Designing an antibody Fv against a DUF1801 domain-containing protein

The target was a DUF1801 domain-containing protein from Gammaproteobacteria: MESIIKDYPINAKLYLQKLDQWITQLCEQHNLGPIEQSVKWGEASFSVKTGSPIRMDWKAKAPEYVSLFFNCQAKLVDTFRELYGDQLSLVGNRELALPLDQPIPEEAVKHCLLLALTYKKVKHLPLLGA

The starting Fv, numbered sequentially along each chain, was: VH: DVQLQESGPSLVKPSQTLSLTCSVTGDSMFLIVSSWIRKFPGNRLEYMGYVILERLTRYNPSLKSRISITRDTSKNQYYLDLNSVTTEDTATYYCANGGLVYWGQGTLVTVSA VL: DIVLTQSPATLSVTPGNSVSLSCRASQSISNNLHWYQQKSHESPRLLIKYASELDSGIPSRFRGRGRGTRFRLSINSVETEDFGMYFCQQYKKRLVTFGGGTKLEIK

A model of the two together, with the target as the first chain:
Amino acid sequence: MESIIKDYPINAKLYLQKLDQWITQLCEQHNLGPIEQSVKWGEASFSVKTGSPIRMDWKAKAPEYVSLFFNCQAKLVDTFRELYGDQLSLVGNRELALPLDQPIPEEAVKHCLLLALTYKKVKHLPLLGA
Amino acid sequence: DVQLQESGPSLVKPSQTLSLTCSVTGDSMFLIVSSWIRKFPGNRLEYMGYVILERLTRYNPSLKSRISITRDTSKNQYYLDLNSVTTEDTATYYCANGGLVYWGQGTLVTVSA
Amino acid sequence: DIVLTQSPATLSVTPGNSVSLSCRASQSISNNLHWYQQKSHESPRLLIKYASELDSGIPSRFRGRGRGTRFRLSINSVETEDFGMYFCQQYKKRLVTFGGGTKLEIK
């Protein structure tokens, strides 16, 4: 990931690095993994056997936020909207946008990350078991 | 598969703290959202609250000053503490998770002098 | 707070007949309304999720419908194993609430 974000603004790097740390911590805490990190379409991608891939990036065309991306055919963003639509910026069917001028809502975002990391185990449950 | 089991006292005196344990066996992801529900005499269900992650809790407003839900992931357990009970807290207490799909068997707690 | 009001409180039916149970929400909850059955001495069992989606293993005689504030659970040709309590439940706004229940009993 570090080579991909080398030329990003410092605040975008800090947000992406924090999200990376949270994914790692959640996987360790819940015995998920190993984490497969890759680059897809220039974006950092994180996968575990139990879950659905999480991608993250900052785009110069929308410099005011960092985004998490999820599989558009999964129930993820729709579920996040039901749980946190009054707190999180959820765009379309695959994007969670984080404004760089605000603190990340840590507990809401960690919950969304954990739902993605456990998706294959929870996809049959109401609200993914939230 | 996920199995839940409540344990704790069946009789508690008024003004004491009711403390229950939910033991969870099976897949550890069942500890993502950990809930307590109670059923009163007369069959009314009340959602009491949940804990998720280490410290994210949300409690029924009617209970928020008296209730604490905590967890110990190393033991695959989570707990209910309900302070200052009265006879009106007599109920069958359930632990549940998985979007309220997996439930314990329930434990009857009677609050009586 | 979202209040769920179920009616009737008790419904008596002869096996083979069909019934319908009502749940009303105090404000719109979209389709975030779920139905549970609880028989004596058992834990609640999920029947229908998202107002109309049968859970796995639930007989097709159960049907849910509704959106917004008005929801119904229908049971076509009630069988003897269907008697018990029925609860509606909502998740909207991260606060779970249950309706007061409908008791389905043999006439």

All structures were predicted, and every effect on binding was judged from those models rather than measured.

The first mutant, heavy-chain I52V with light-chain Y91H and K92R, was predicted to bind better than the starting design. In CDR-L3, Tyr91 had packed against the target's Pro126 and Leu127. The smaller His91 touched Leu83 and Leu127, linking a target helix to the C-terminal loop. Arg92 preserved the salt bridge to target Glu82, and heavy-chain Val52 still met target His111. Nearby, heavy-chain Phe30 gained packing while Asp27 lost its salt bridge to target Lys121. No single mutation could be credited, and all three entered the current lead.

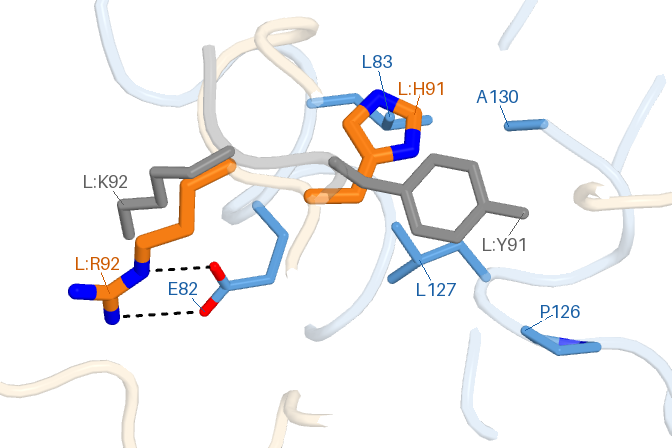
Light-chain Y91H and K92R near target Glu82, Leu83, Pro126 and Leu127, with old side chains gray, new ones orange and target residues blue. Here and below, any dashes link polar atoms that lie close in one sampled model; the text follows the consensus of the predictions, so the two can differ.

Heavy-chain S28P, M29L and V33T came next, all in CDR-H1, and the computed verdict was a gain. Met29 had only grazed the target's His30 and Asn31, whereas Leu29 packed against its Leu32, Thr118 and Lys121. A branched hydrophobic side chain plausibly suited this patch, since even lysine offers a hydrocarbon stem. Thr33 kept valine's contact with target Ala130, and neither serine nor proline at 28 made a steady contact. All three were carried forward.

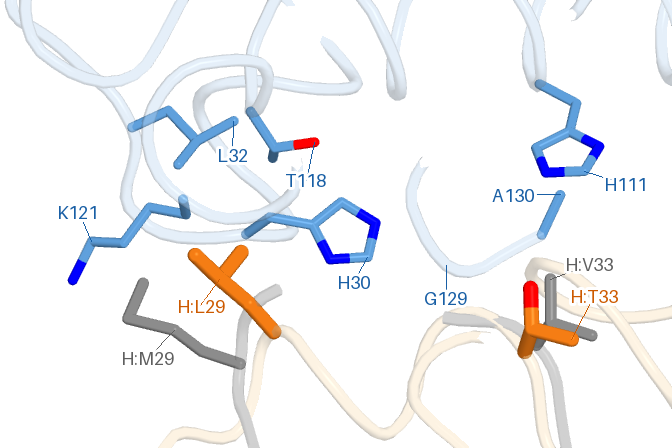
Heavy-chain V33T and M29L with target Leu32, Thr118, Lys121 and Ala130.

Heavy-chain F30L with light-chain K93N was predicted to be favorable for binding. Leu30 gave up phenylalanine's packing on target Leu125 and only brushed the area. Asn93, like the lysine before it, made a backbone hydrogen bond with target Glu82 and packed on Asp86. Its neighbor, light-chain Arg94, traded packing on target Leu83 for a hydrogen bond to that residue's backbone and gained a salt bridge to Asp86, which may have contributed. Both mutations joined the current lead.

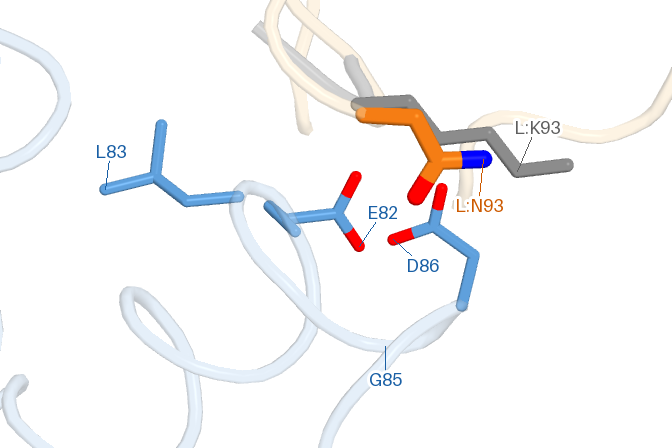
Light-chain K93N beside target Glu82, Leu83, Gly85 and Asp86.

Heavy-chain I32L and R55G with light-chain R94G kept predicted binding about steady. Leu32 packed on target Leu114 as isoleucine had, and position 55 had no steady contact to lose. Gly94 gave up arginine's hydrogen bond, salt bridge and packing on target Tyr84, but light-chain Asn93 gained hydrogen bonds to the backbone of target Gly85 and Asp86, perhaps compensating. The current lead was unchanged.

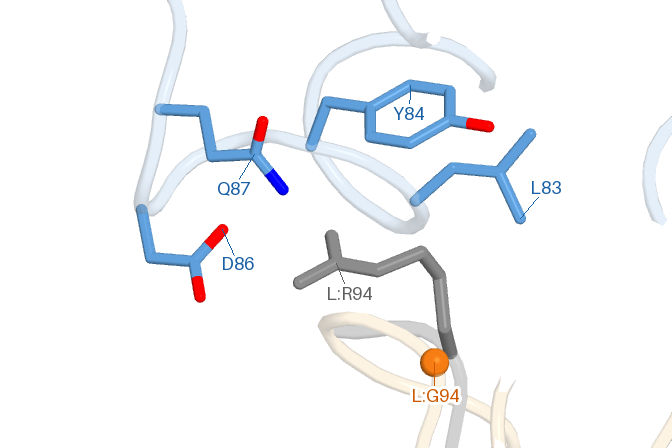
Light-chain R94G near target Leu83, Tyr84, Asp86 and Gln87.

Compared with the current lead, heavy-chain I32L, E54F and R55G ranked far lower for predicted binding. Glu54 had made no steady contact, while Phe54 lay against the target's Leu26, Glu107, Lys110, His111 and Leu114. However, heavy-chain Leu53 lost its hold on Lys110 and His111, and light-chain His91 lost target Leu83. Since I32L and R55G had been tolerated in the previous mutant, the ring was the likeliest cause, apparently displacing its neighbor. The mutant was dropped.

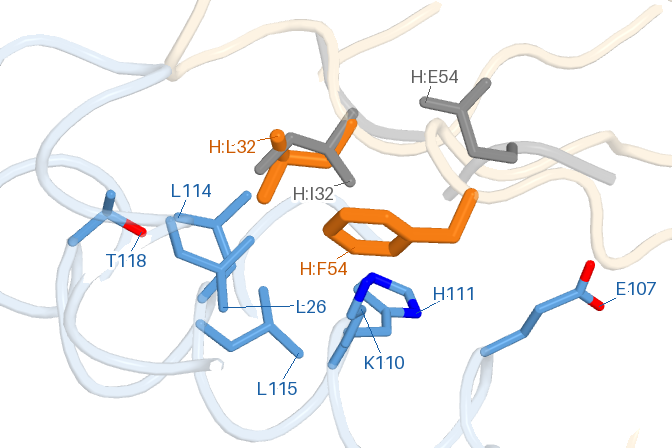
Heavy-chain E54F and I32L with target Glu107, Lys110, His111 and Leu114, the old binder laid onto the new pose.

The mutant with heavy-chain L53I and light-chain H91Y and R94G was expected to bind worse. In CDR-H2, Ile53 kept target Lys110 but lost His111, perhaps because isoleucine branches closer to the backbone than leucine. Tyr91 returned to target Pro126 and Leu127, releasing Leu83. Gly94 replaced arginine's contacts with a backbone hydrogen bond to target Glu82. None of these was kept.

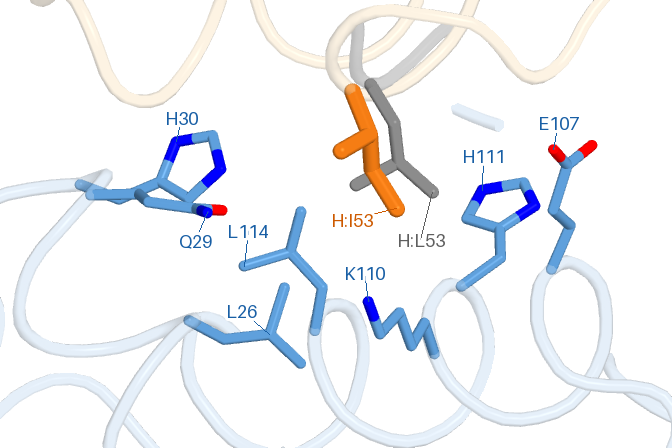
Heavy-chain L53I facing target Glu107, Lys110, His111 and Leu114.

For heavy-chain L56I and V101T with light-chain R94V, the modelled verdict was a loss. Ile56 still packed on target Glu107. In CDR-H3, Val101 had touched target Leu125 and Pro126, but Thr101 kept only Leu125, and its hydroxyl may have suited that nonpolar surface less well. Val94 held none of arginine's contacts, although glycine's earlier tolerance there argued against blaming this alone. The current lead stayed.

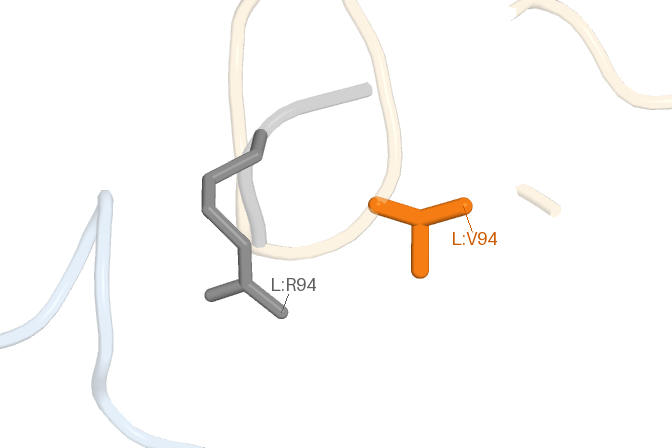
Light-chain R94V, with the old binder laid onto the new pose and no target residue close enough to draw.

Heavy-chain T33V and G99A with light-chain N93K were predicted to be strongly unfavorable. Val33 still touched target Ala130, and Lys93 kept the backbone bond with target Glu82 but lost Asp86. Ala99 retained glycine's backbone hydrogen bond with target Gly129 and added packing on Pro126 and Gly129. These small shifts did not explain so large a drop. Where two backbones meet, even a methyl group may crowd them, but the other two mutations also undid parts of earlier gains. All were discarded.

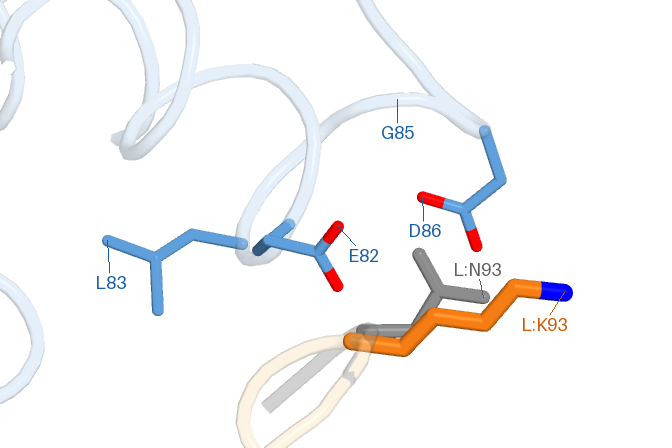
Light-chain N93K beside target Glu82, Leu83, Gly85 and Asp86.

Light-chain H91Y, R92K and N93R sharply lowered predicted binding. Tyr91 again exchanged target Leu83 for Pro126, while Lys92 kept the salt bridge to target Glu82. Arg93 lost asparagine's backbone bond and its packing on target Asp86, and hardly reached Glu82. Extra positive charge near acidic residues thus brought no evident benefit, possibly because loop fit mattered more. The mutant was set aside.

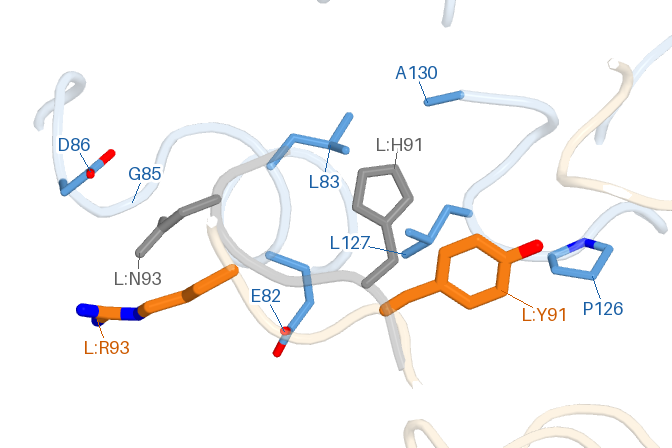
Light-chain H91Y and N93R with target Glu82, Leu83, Asp86, Pro126 and Leu127.

Against the current lead, heavy-chain L53W and G99R with light-chain K49S ranked much lower in the predictions. Trp53 extended leucine's contacts to target Glu107 and Leu114. Arg99 spread over the target's C-terminal loop but lost the backbone bond with Gly129. Ser49, a framework residue, touched target Pro126 but lacked lysine's hydrogen bond to the His124 backbone. Light-chain Asn32 also lost target Glu82, suggesting that the added bulk had shifted the interface. Nothing was carried forward.

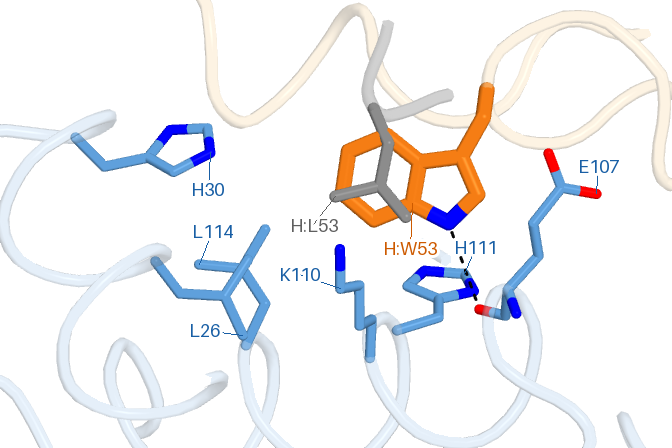
Heavy-chain L53W against target Glu107, Lys110, His111 and Leu114.

The mutant with heavy-chain D27E and G99E and light-chain R92K was predicted to bind far worse. Asp27 had formed a salt bridge with target Lys121 in the current lead, Arg92 another with Glu82, and Gly99 its backbone bond. The mutant could not be placed on the target with confidence, so its contacts were unknown. Two mutations conserved charge, leaving glutamate in glycine's close-fitting position as the main suspect. The current lead was retained.

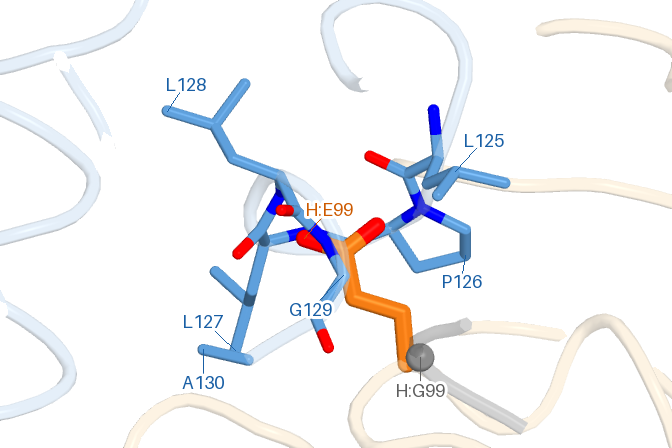
Heavy-chain G99E near target Leu125 through Ala130, with the mutant laid onto the earlier design's pose.

Heavy-chain L29Y with light-chain Y50S and R94K returned a computed verdict of a large loss. Tyr29 added target Thr50 and Thr118 to leucine's contacts. Lys94 packed on target Leu83 and Tyr84 without arginine's polar bonds. In CDR-L2, Tyr50 had packed on target Lys75 and Pro126 and hydrogen-bonded to the Leu127 backbone, whereas Ser50 made no steady contact. Serine kept a hydroxyl but lacked the ring's reach and surface, a plausible source of the drop. This mutant was also dropped.

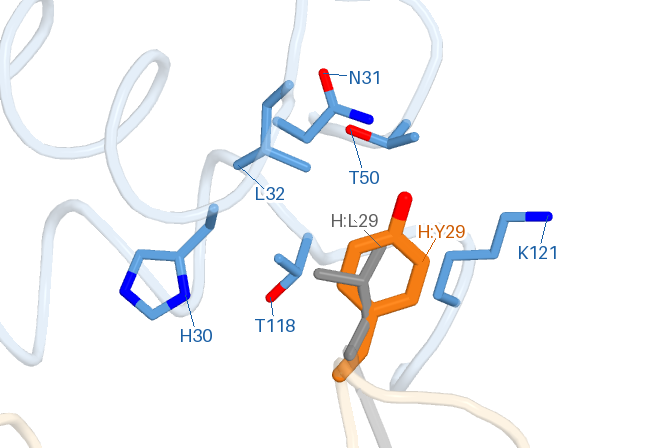
Heavy-chain L29Y among target Leu32, Thr50, Thr118 and Lys121.

Heavy-chain R55G with light-chain H91Y was unfavorable for predicted binding. Position 55 made no steady contact either way. Tyr91 once more took target Pro126 in place of Leu83, and light-chain Arg94 lost its bond to the Leu83 backbone, although Arg92 gained contacts with target Glu82. Because R55G had appeared in a neutral mutant, the comparison pointed to histidine as the better fit at 91, and it stayed.

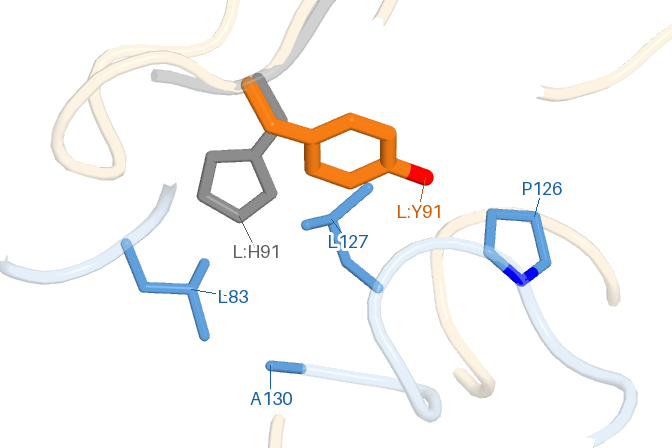
Light-chain H91Y with target Leu83, Pro126, Leu127 and Ala130.

Heavy-chain T33V and L53M with light-chain R94H lowered predicted binding. Val33 kept target Ala130, and Met53 added target Leu114 to leucine's contacts. His94 preserved the bond to the target's Leu83 backbone and the packing on Tyr84, but not the salt bridge to Asp86. Methionine's flexibility or the lost charge may have cost something, though the contacts did not settle the cause. None was adopted.

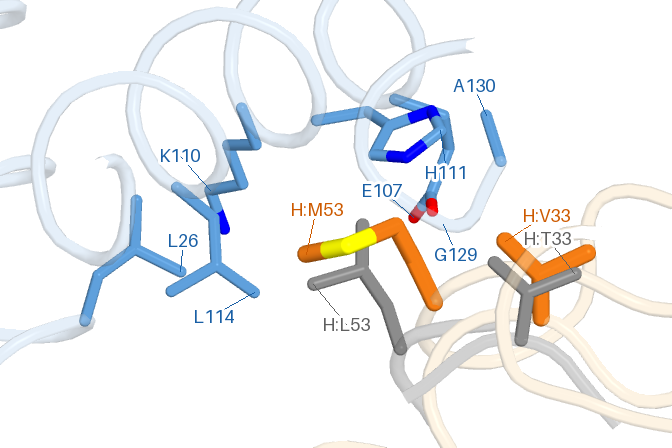
Heavy-chain L53M and T33V with target Lys110, His111, Leu114 and Ala130.

The best design was therefore the third mutant, carrying heavy-chain S28P, M29L, F30L, V33T and I52V and light-chain Y91H, K92R and K93N. It had a confidently modelled interface and was predicted to bind far better than the start.

Its sequence was: VH: DVQLQESGPSLVKPSQTLSLTCSVTGDPLLLITSSWIRKFPGNRLEYMGYVVLERLTRYNPSLKSRISITRDTSKNQYYLDLNSVTTEDTATYYCANGGLVYWGQGTLVTVSA VL: DIVLTQSPATLSVTPGNSVSLSCRASQSISNNLHWYQQKSHESPRLLIKYASELDSGIPSRFRGRGRGTRFRLSINSVETEDFGMYFCQQHRNRLVTFGGGTKLEIK

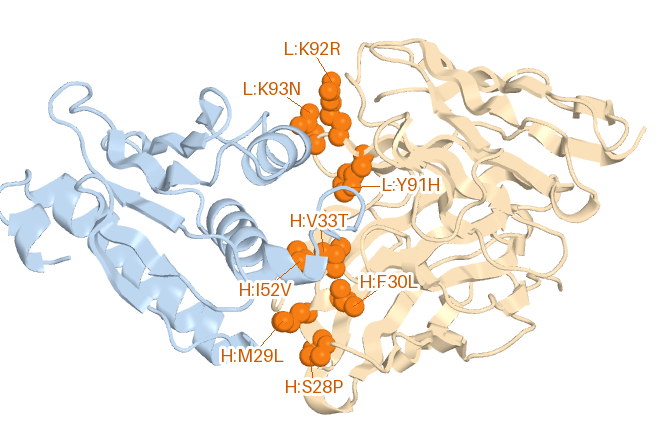
The final complex, with the target pale blue, the binder pale orange and side chains that differ from the start as orange spheres.

Although no mutation was tested alone, the predictions favored a close fit to the target's C-terminal loop: heavy-chain Gly99 against the Gly129 backbone, hydrophobic heavy-chain Val101 and aromatic light-chain Tyr50 on Pro126, and light-chain Lys49 reaching the His124 backbone. Around target Glu82 to Asp86, they favored light-chain His91 on Leu83, a positive Arg92 for Glu82 and a compact, polar Asn93. Arg94 paired with Asp86 but was replaceable in one setting. Along the target helix from Glu107 to Lys121, they favored medium-sized aliphatic side chains at heavy-chain 29, 32, 52, 53 and 56, with Asp27 opposite Lys121. They disfavored mutants with any side chain at heavy-chain 99, large rings at heavy-chain 29, 53 or 54, serine at light-chain 50 or a return to tyrosine at light-chain 91. Added bulk repeatedly touched more of the target without improving predicted binding.